# Side-chain choices in a minibinder for ribosomal protein uS4

The target is small ribosomal subunit protein uS4 from the TACK group of archaea.

Target sequence: MGDPKRPRKKYETPFKPWDKALLEEELRLVGKYGLRNKRELRRFTAELKRIRDLARKSFGMPEEERNRVISQLVSKLYKMGVIDNPNATADDILKLTVEDLLKRRLQTIVYEKGLAKTIHQARQLIVHGHIVIGDRVVDRPNKIVYRDEEDLVRINPRSPLSNPDHPIWEWRREQAQAGAQAQEGVSQAE

Starting binder sequence: YSEEEDEEIVDEIMNLEIEMMWVAEEKGIDPSFVFDLLQIANDMLRSGRGYEAIEMLRDILRELR

Computed backbone of the complex, before any changes:
Amino acid sequence: MGDPKRPRKKYETPFKPWDKALLEEELRLVGKYGLRNKRELRRFTAELKRIRDLARKSFGMPEEERNRVISQLVSKLYKMGVIDNPNATADDILKLTVEDLLKRRLQTIVYEKGLAKTIHQARQLIVHGHIVIGDRVVDRPNKIVYRDEEDLVRINPRSPLSNPDHPIWEWRREQAQAGAQAQEGVSQAE
Amino acid sequence: YSEEEDEEIVDEIMNLEIEMMWVAEEKGIDPSFVFDLLQIANDMLRSGRGYEAIEMLRDILRELR
């Protein structure tokens, strides 16, 4: 009884062990996708859990109900761009990862389309209103970009950043110049 | 209740490390040091020193800024 105790019995409740490898993976995902906090990541892991839970539950359904449930889920995931196979199976759904969802975030799409140099810049462009989907400004980095919206993501034409000479775009001009030099010659002079 | 408190402590640790990654990005610093800090924080949490780990990370974040 030499050790101090928490007020009431709760001070003595042991901490749950936590899985270091799991936390490292979460930190890797946060860095890769430019998330701002664990709550943002948790939203996507919770959505993945809901998707996977429905797919698991379908195995206990009569065949006709299972087929209907899986078909509806696959249709939704295909429209979101999460899967590329419109005829995916329940097993394909169970193989999904949280990255498959994170790849559909507007922030990720802006970065992958080359509209930003870094995932962090992509977030800043979105938050400050420099990104549109079609005709509307979207300032939410976590907005899911549907398959049919992906080609509508661009720099807001009313933003000063729509000027291709803007200093923020120097990295793109440098990349284009380097690529053109490489394409013109096989010279290894450099 | 204790499960909720433990989760809140882990969430705060992770949020502090995430903020360090963003500050490092702003300063042009390689953020890989956060993984070393996560190891230290994990060791402290496993020994019942979760709040101490939080204070350590807050001090480091303050110096990084």

All structures and outcomes here come from comparing computed models of the complex, and none is measured.

## The surface around target Leu27 and Arg36

Step 1 makes two mutations, I13R and F35G, in the starting binder, our first baseline. Binder Ile13 has no consistent target contact, while Phe35 rests against target Glu24 and Leu27. With this pair, the binder is expected to bind far less tightly. No reliable bound arrangement emerges, so we can only infer a cause: glycine removes the aromatic surface and tends to destabilize helices.

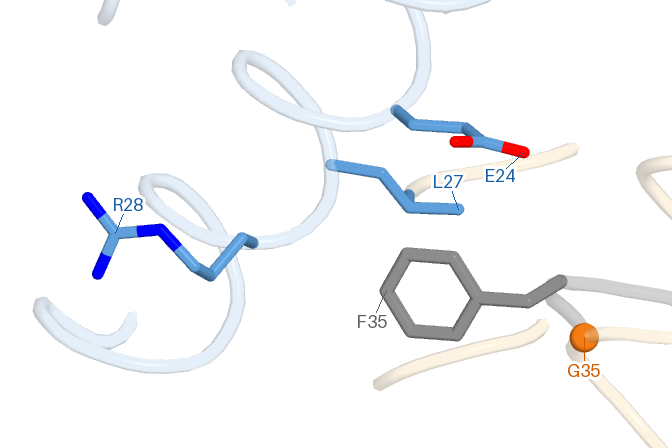
F35G is laid onto the baseline pose beside target Glu24, Leu27 and Arg28, with the old side chain gray, the new residue orange and target residues blue. Throughout, dashed lines are the polar contacts of just the one model drawn; the text counts only contacts that most of the models share.

Step 2 combines I18E and W22Y. Binder Ile18 meets target Val30, Arg36 and Asn37. Binder Trp22 lies against target Gly34, Arg36, His120 and Arg123 and hydrogen-bonds to the backbone of Leu35. Introducing the pair greatly decreases predicted affinity, and the binder's placement becomes uncertain. Burying glutamate is probably costly, and tyrosine may not reproduce tryptophan's hydrogen bond.

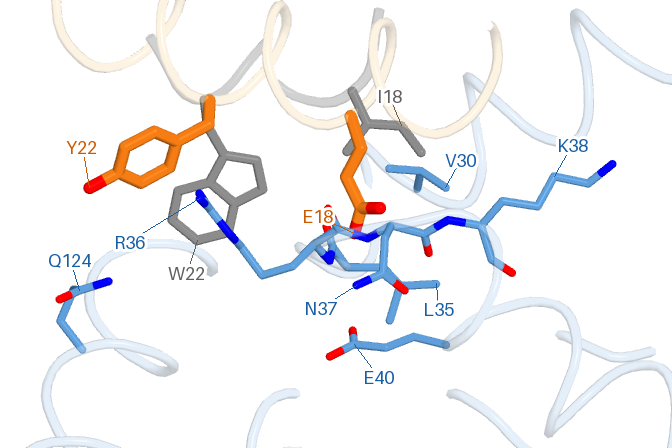
W22Y and I18E are laid onto the baseline pose near target Val30, Leu35, Arg36 and Asn37.

Step 3 tries D11Q and V34L. Binder Asp11 forms salt bridges with target Lys38 and Arg42, and binder Val34 touches target Leu27. The predicted verdict on binding: much worse. The model finds no dependable complex. Neutral glutamine cannot form those salt bridges, although the larger leucine could also contribute.

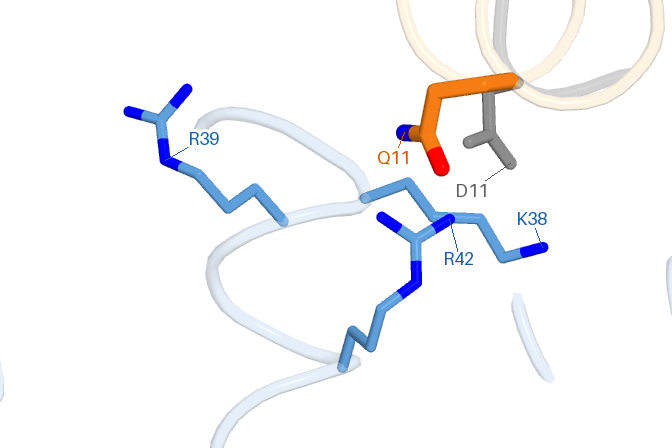
D11Q is laid onto the baseline pose beside target Lys38, Arg39 and Arg42.

Step 4 pairs W22Y with N42Y. Binder Trp22 occupies its site by target Leu35 and His120, while binder Asn42 only grazes target Trp18 and Lys20. Introduced into this binder, the pair is a large setback for predicted binding. Again the binder has no well-defined position. Two losses sharing W22Y cast suspicion on it, but neither isolates it.

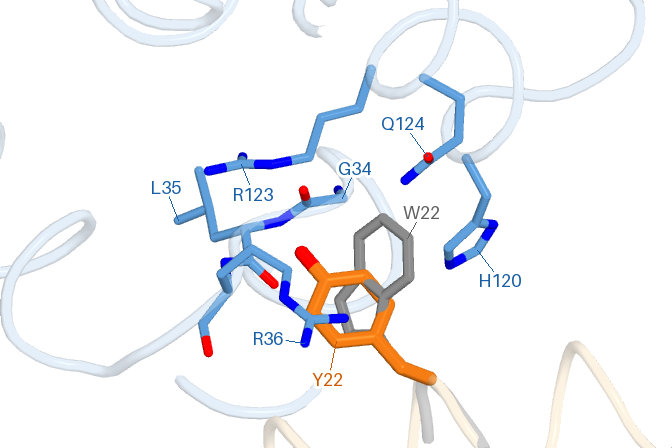
W22Y is laid onto the baseline pose among target Gly34, Leu35, Arg36, His120 and Arg123.

## The flanks at target Phe15 and His120

Step 5 brings us to Q39W and G48L. Binder Gln39 leans on target Lys20 and hydrogen-bonds to it, and Gly48, in a binder loop, brushes target Phe15. The pair is predicted to hurt binding badly. No trustworthy complex remains to inspect. Tryptophan may be too bulky here, or the loop may need glycine's flexibility.

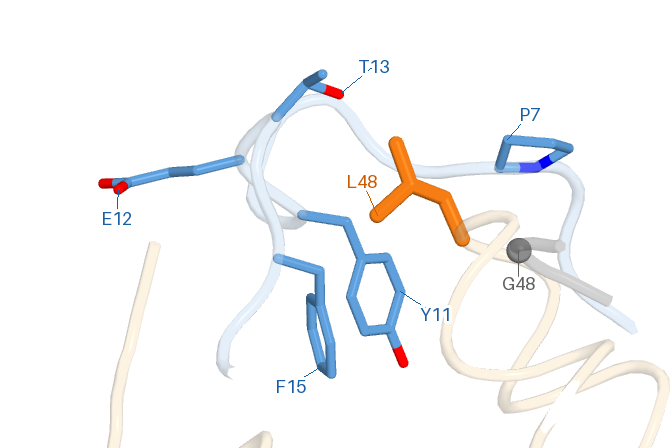
G48L is shown with target Pro7, Tyr11, Glu12, Thr13 and Phe15.

Step 6 makes D6M and Q39S. Binder Asp6 sits against target Phe15, and binder Gln39 has its hydrogen bond to target Lys20. With these mutations, the binder is expected to bind far more tightly, and this becomes the baseline. Met6 contacts target Phe15 and Pro17, while Ser39 keeps the hydrogen bond. Binder Phe35, Leu38 and Asn42 gain contacts with target Arg28, Trp18 and Lys20, respectively. Methionine plausibly suits the nonpolar rings better than aspartate does, but the credit belongs to the pair.

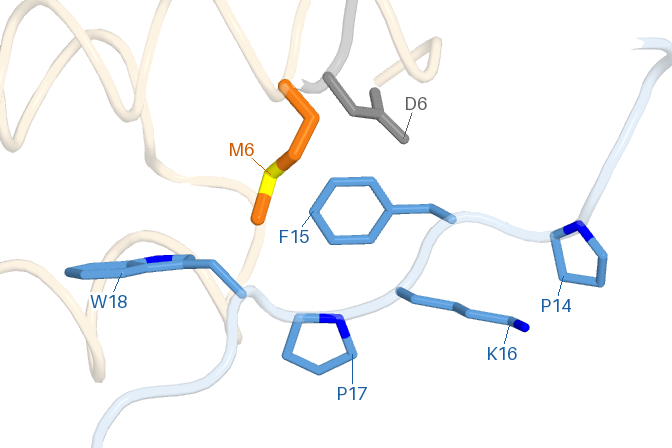
D6M is shown beside target Pro14, Phe15, Lys16, Pro17 and Trp18.

Step 7 tests D11M and E25D. Binder Asp11 pairs with target Lys38 and Arg42, and binder Glu25 touches target His120. Introducing these mutations sharply decreases predicted affinity, leaving the binding geometry unresolved. As in step 3, losing the charge at position 11 is a likely cause, though the shorter Asp25 may matter too.

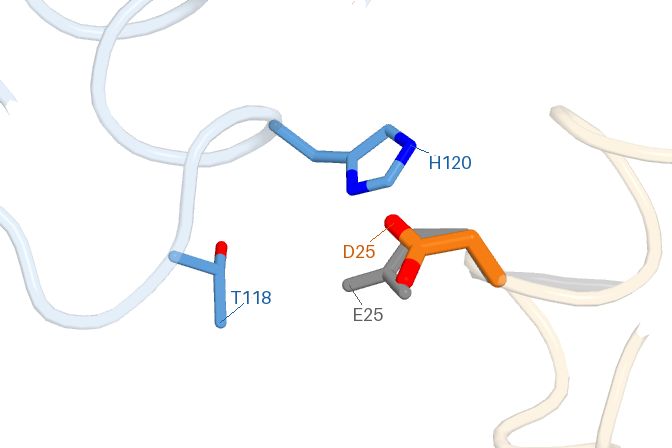
E25D is laid onto the baseline pose near target Thr118 and His120.

## The nonpolar patch at target Leu23, Leu27 and Val30

Step 8 introduces E17L and R46M. Binder Glu17 lies against target Leu27, whereas binder Arg46 has no regular partner on the target. In this binder, the pair is an improvement for predicted binding, and both mutations join the baseline. Leu17 keeps the contact with target Leu27, and Met46 skims target Pro14 and Pro17. Leucine is probably a better neighbor for leucine than a charged residue is. Contacts alone do not explain the gain, since binder Ile13, Leu38 and Asn42 lose interactions with target Trp18.

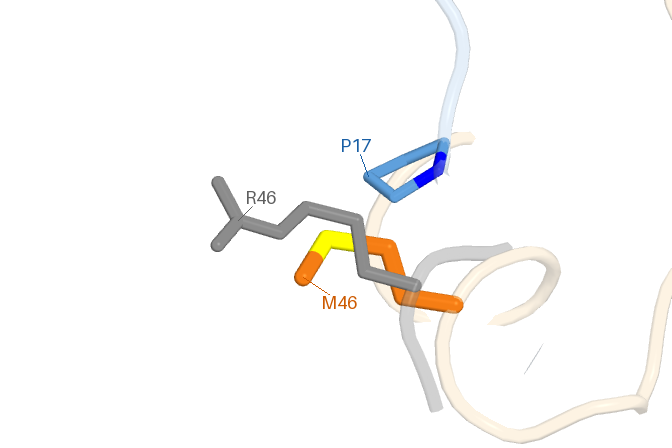
R46M is shown with target Pro17.

Step 9 combines D11P and I18L. Binder Asp11 holds its salt bridges, and Ile18 fits against target Val30, Arg36, Asn37 and Lys38. The computed verdict on binding: much worse. The binder shifts, Pro11 makes no lasting contact, and Leu18 meets target Leu27 and Val30. Binder Asn15 loses its hydrogen bond to the backbone of target Lys38, and binder Glu19 its salt bridge to target Arg36. Proline removes the charge and probably distorts the first helix as well.

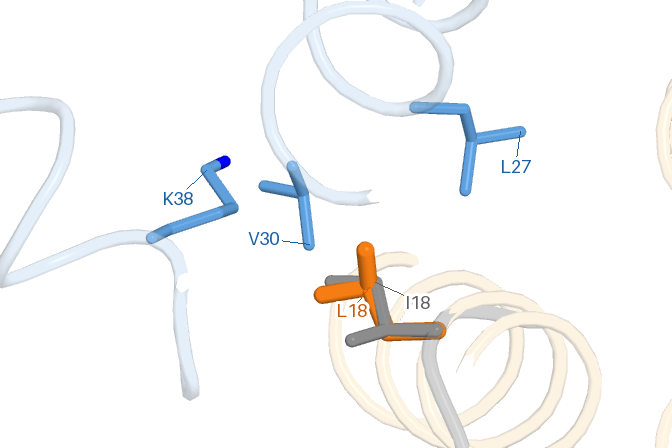
I18L is shown near target Leu27, Val30 and Lys38, with the baseline binder laid onto the new pose.

Step 10 makes M6V and L38Q. Binder Met6 now contacts target Phe15 and Trp18, while binder Leu38 covers target Leu23, Glu24 and Leu27. This pair is predicted to hurt binding. Val6 reaches only target Phe15. Gln38 stays against target Glu24 and Leu27 and hydrogen-bonds to the Leu23 backbone, and binder Asp43 gains a salt bridge to target Lys20. The new polar interactions apparently do not repay the reduced nonpolar packing.

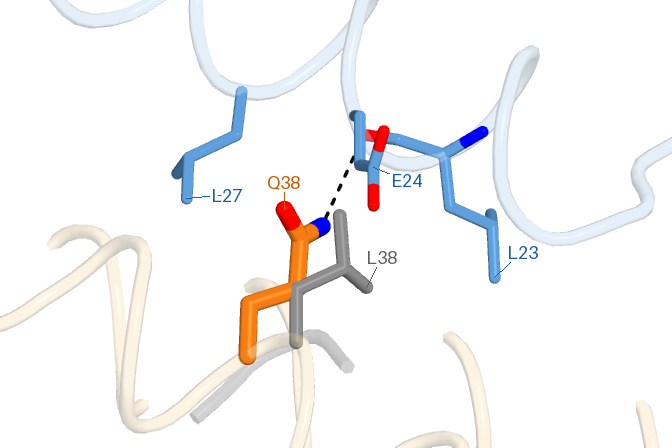
L38Q is shown beside target Leu23, Glu24 and Leu27.

Step 11 tries S2V with I18L. Binder Ser2 is a loop residue without a stable target contact, and Ile18 spans target Val30 and Arg36 through Lys38. With this pair, the binder is expected to bind far less tightly. Val2 just grazes target Tyr11. Leu18 trades target Arg36 for Leu27, and binder Asn15 again loses its hydrogen bond. Together with step 9, this suggests that isoleucine's shape matters as well as its hydrophobicity.

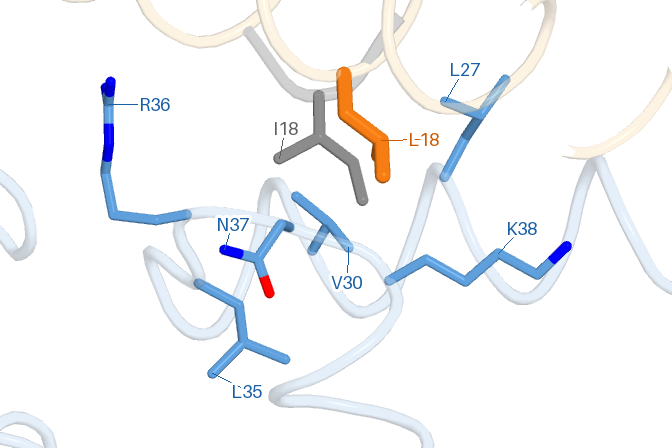
I18L is shown among target Leu27, Val30, Arg36, Asn37 and Lys38.

Step 12 tests V10W and L38V. Binder Val10 touches target Trp18 and Leu23, and binder Leu38 touches target Leu23, Glu24 and Leu27. Introducing the pair greatly decreases predicted affinity. Trp10 keeps the same partners, but Val38 reaches only target Leu23. Valine is probably too short at position 38, and tryptophan may crowd position 10.

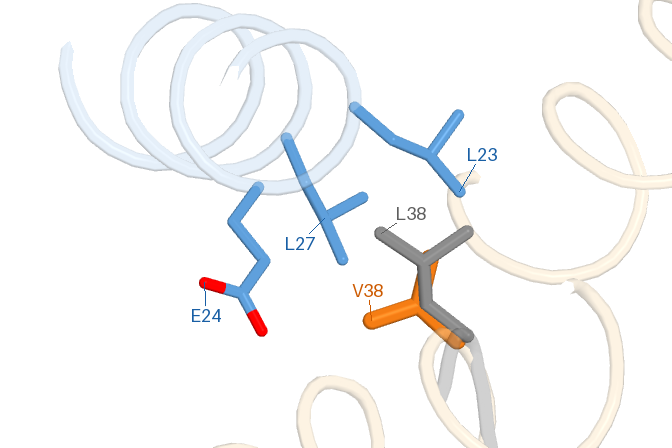
L38V is shown with target Leu23, Glu24 and Leu27.

Step 13 pairs E19D with F35R. Binder Glu19 forms a salt bridge with target Arg36, and binder Phe35 lies across target Glu24, Leu27 and Arg28. The predicted verdict on binding: worse. Asp19 scarcely reaches target Arg36, and Arg35 keeps only a faint contact with target Leu27. The acid may now be too short, and the new arginine may be repelled by target Arg28.

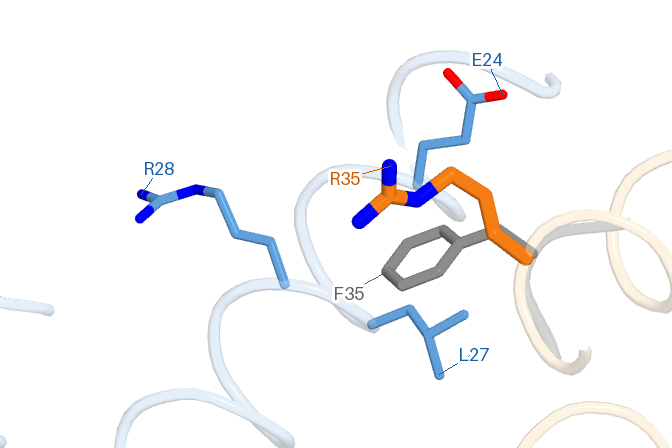
F35R is shown beside target Glu24, Leu27 and Arg28.

## Around target Trp18 and Lys38

Step 14 makes E7G and L45F. Binder Glu7 rests on target Trp18, which binder Leu45 only brushes. Introduced into this binder, the pair is roughly neutral for predicted binding, so the baseline stays. Gly7 loses the contact, while binder Phe45, Ile13 and Asn42 all engage target Trp18. The gains and losses may simply cancel.

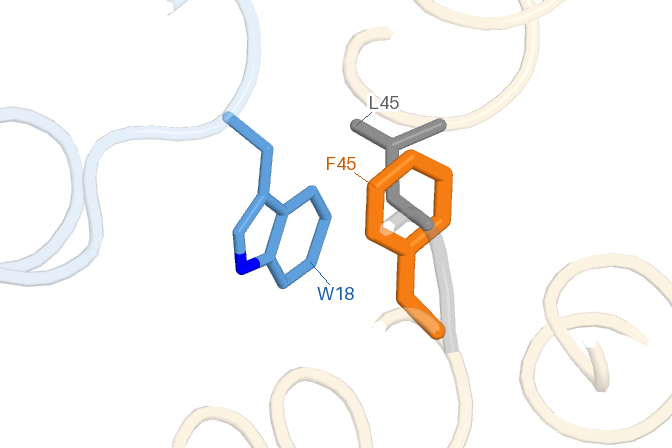
L45F is shown next to target Trp18.

Step 15 turns to N15Q and W22D. Binder Asn15 and Trp22 hydrogen-bond to the target backbone at Lys38 and Leu35, respectively, and the tryptophan ring also meets target Gly34, Arg36, His120 and Arg123. The pair is predicted to hurt binding. Gln15 has no persistent contact, and Asp22 hardly reaches target His120. Salt bridges from binder Asp11 to target Arg42 and from binder Glu19 to target Arg36 also disappear, suggesting that the original residues help seat the first helix.

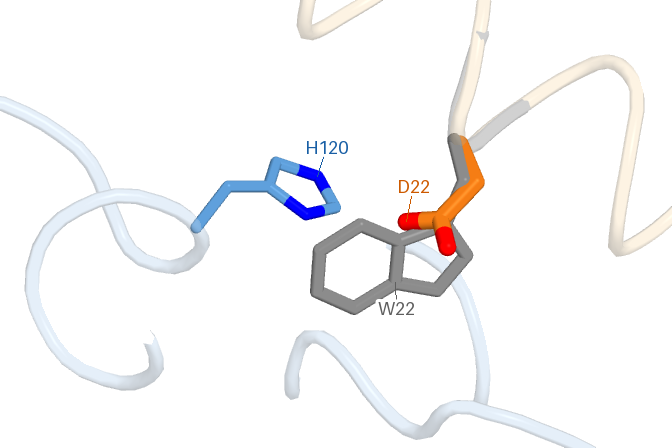
W22D is shown near target His120, with the baseline binder laid onto the new pose.

Step 16 combines M14H and F35Q. Binder Met14 nestles against target Leu23, Leu27 and Lys38, and binder Phe35 covers target Glu24, Leu27 and Arg28. With these mutations, the binder is expected to bind far less tightly. His14 hydrogen-bonds to the backbone of target Leu23 and exchanges target Leu27 for Glu26, while Gln35 makes only marginal contacts. Both mutations withdraw nonpolar cover from target Leu27, a likely source of the loss.

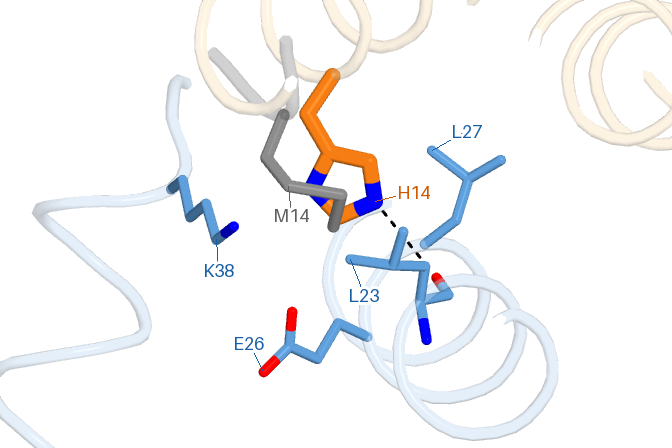
M14H is shown among target Leu23, Glu26, Leu27 and Lys38.

Step 17 tries V10A and N42H. Binder Val10 contacts target Trp18 and Leu23, and binder Asn42 contacts target Lys20. Introducing the pair increases predicted affinity, and both mutations enter the baseline. His42 stays against target Lys20 and hydrogen-bonds to the backbone of target Trp18, which Ala10 still touches. Binder Glu3 gains a salt bridge to target Lys16 and a contact with Trp18, and binder Glu7 reaches target Pro17. The histidine bond may help, and the smaller alanine may let the helix settle against this target loop.

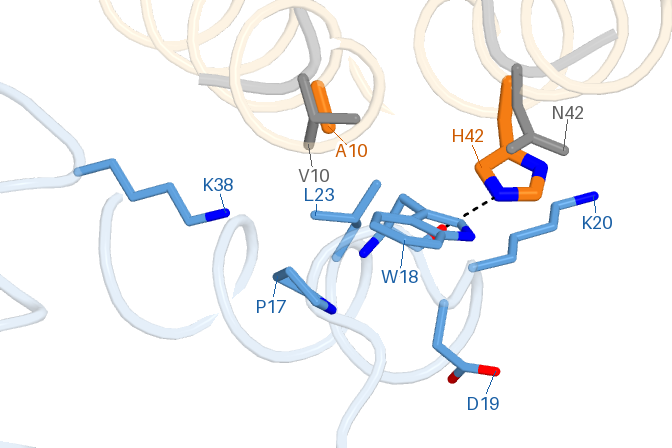
N42H and V10A are shown with target Pro17, Trp18, Lys20, Leu23 and Lys38.

Step 18 makes I29R and H42Y. Ile29, in a binder loop, has no consistent target contact, while binder His42 engages target Trp18 and Lys20. Introduced into this binder, the pair is a setback for predicted binding. Arg29 finds no steady partner. Tyr42 touches target Lys20 and Leu23 but lacks the backbone hydrogen bond, and binder Glu3 loses its salt bridge. Those lost polar interactions are a plausible cause.

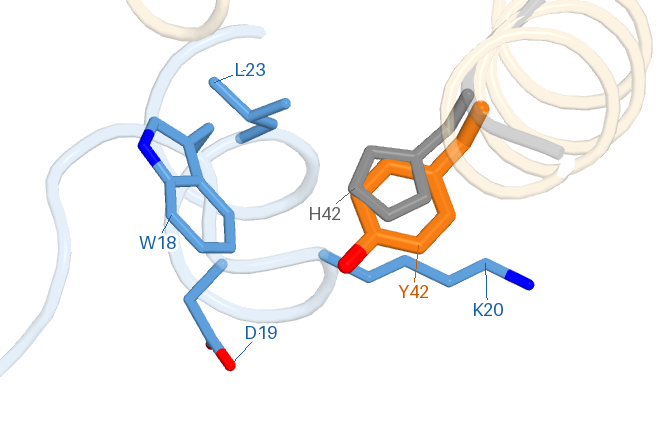
H42Y is shown beside target Trp18, Asp19, Lys20 and Leu23.

## The whole interface

The best design is the baseline from step 17, carrying D6M, V10A, E17L, Q39S, N42H and R46M. It is predicted to bind far better than the starting binder, and its interface is modelled with confidence.

Final binder sequence: YSEEEMEEIADEIMNLLIEMMWVAEEKGIDPSFVFDLLSIAHDMLMSGRGYEAIEMLRDILRELR

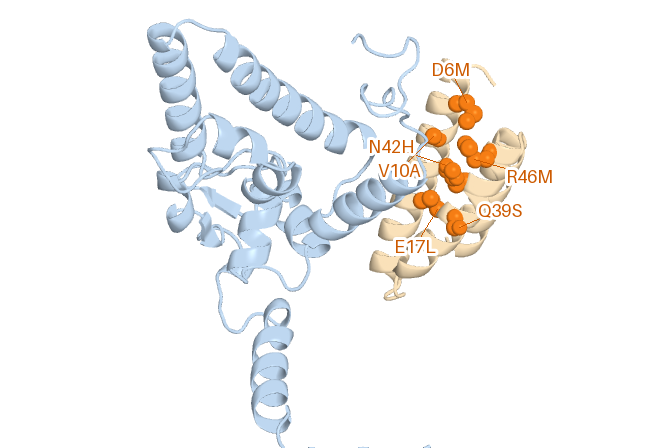
The final complex is shown with the target pale blue, the binder pale orange and the side chains that differ from the start as orange spheres.

Because the mutations come in pairs, preferences at single positions remain inferences. The predictions favor a nonpolar center, with binder Met14, Leu17, Met21, Val34, Phe35 and Leu38 gathered around target Leu27. Beside it, they favor binder Ile18 against target Val30 and binder Trp22 bonded to the backbone of target Leu35. They also favor acids facing the target's basic residues: binder Asp11 for Lys38 and Arg42, and binder Glu19 for Arg36.

Along the target stretch from Phe15 to Lys20, the favored binder has a long nonpolar side chain at position 6 and a small one at 10. Hydrogen bonds come from Ser39 and His42 on this side, and from binder Asn15 at the backbone of target Lys38.

The predictions argue against removing the charge at binder position 11, putting polar residues at 14, 35 or 38, stripping the side chain from 35, and placing tryptophan at 10 or 39 or tyrosine at 42. Even the conservative mutations I18L, W22Y, E19D and L38V appear only in variants with weaker predicted binding, so this target seems to want the matching length and shape as well as the matching chemistry.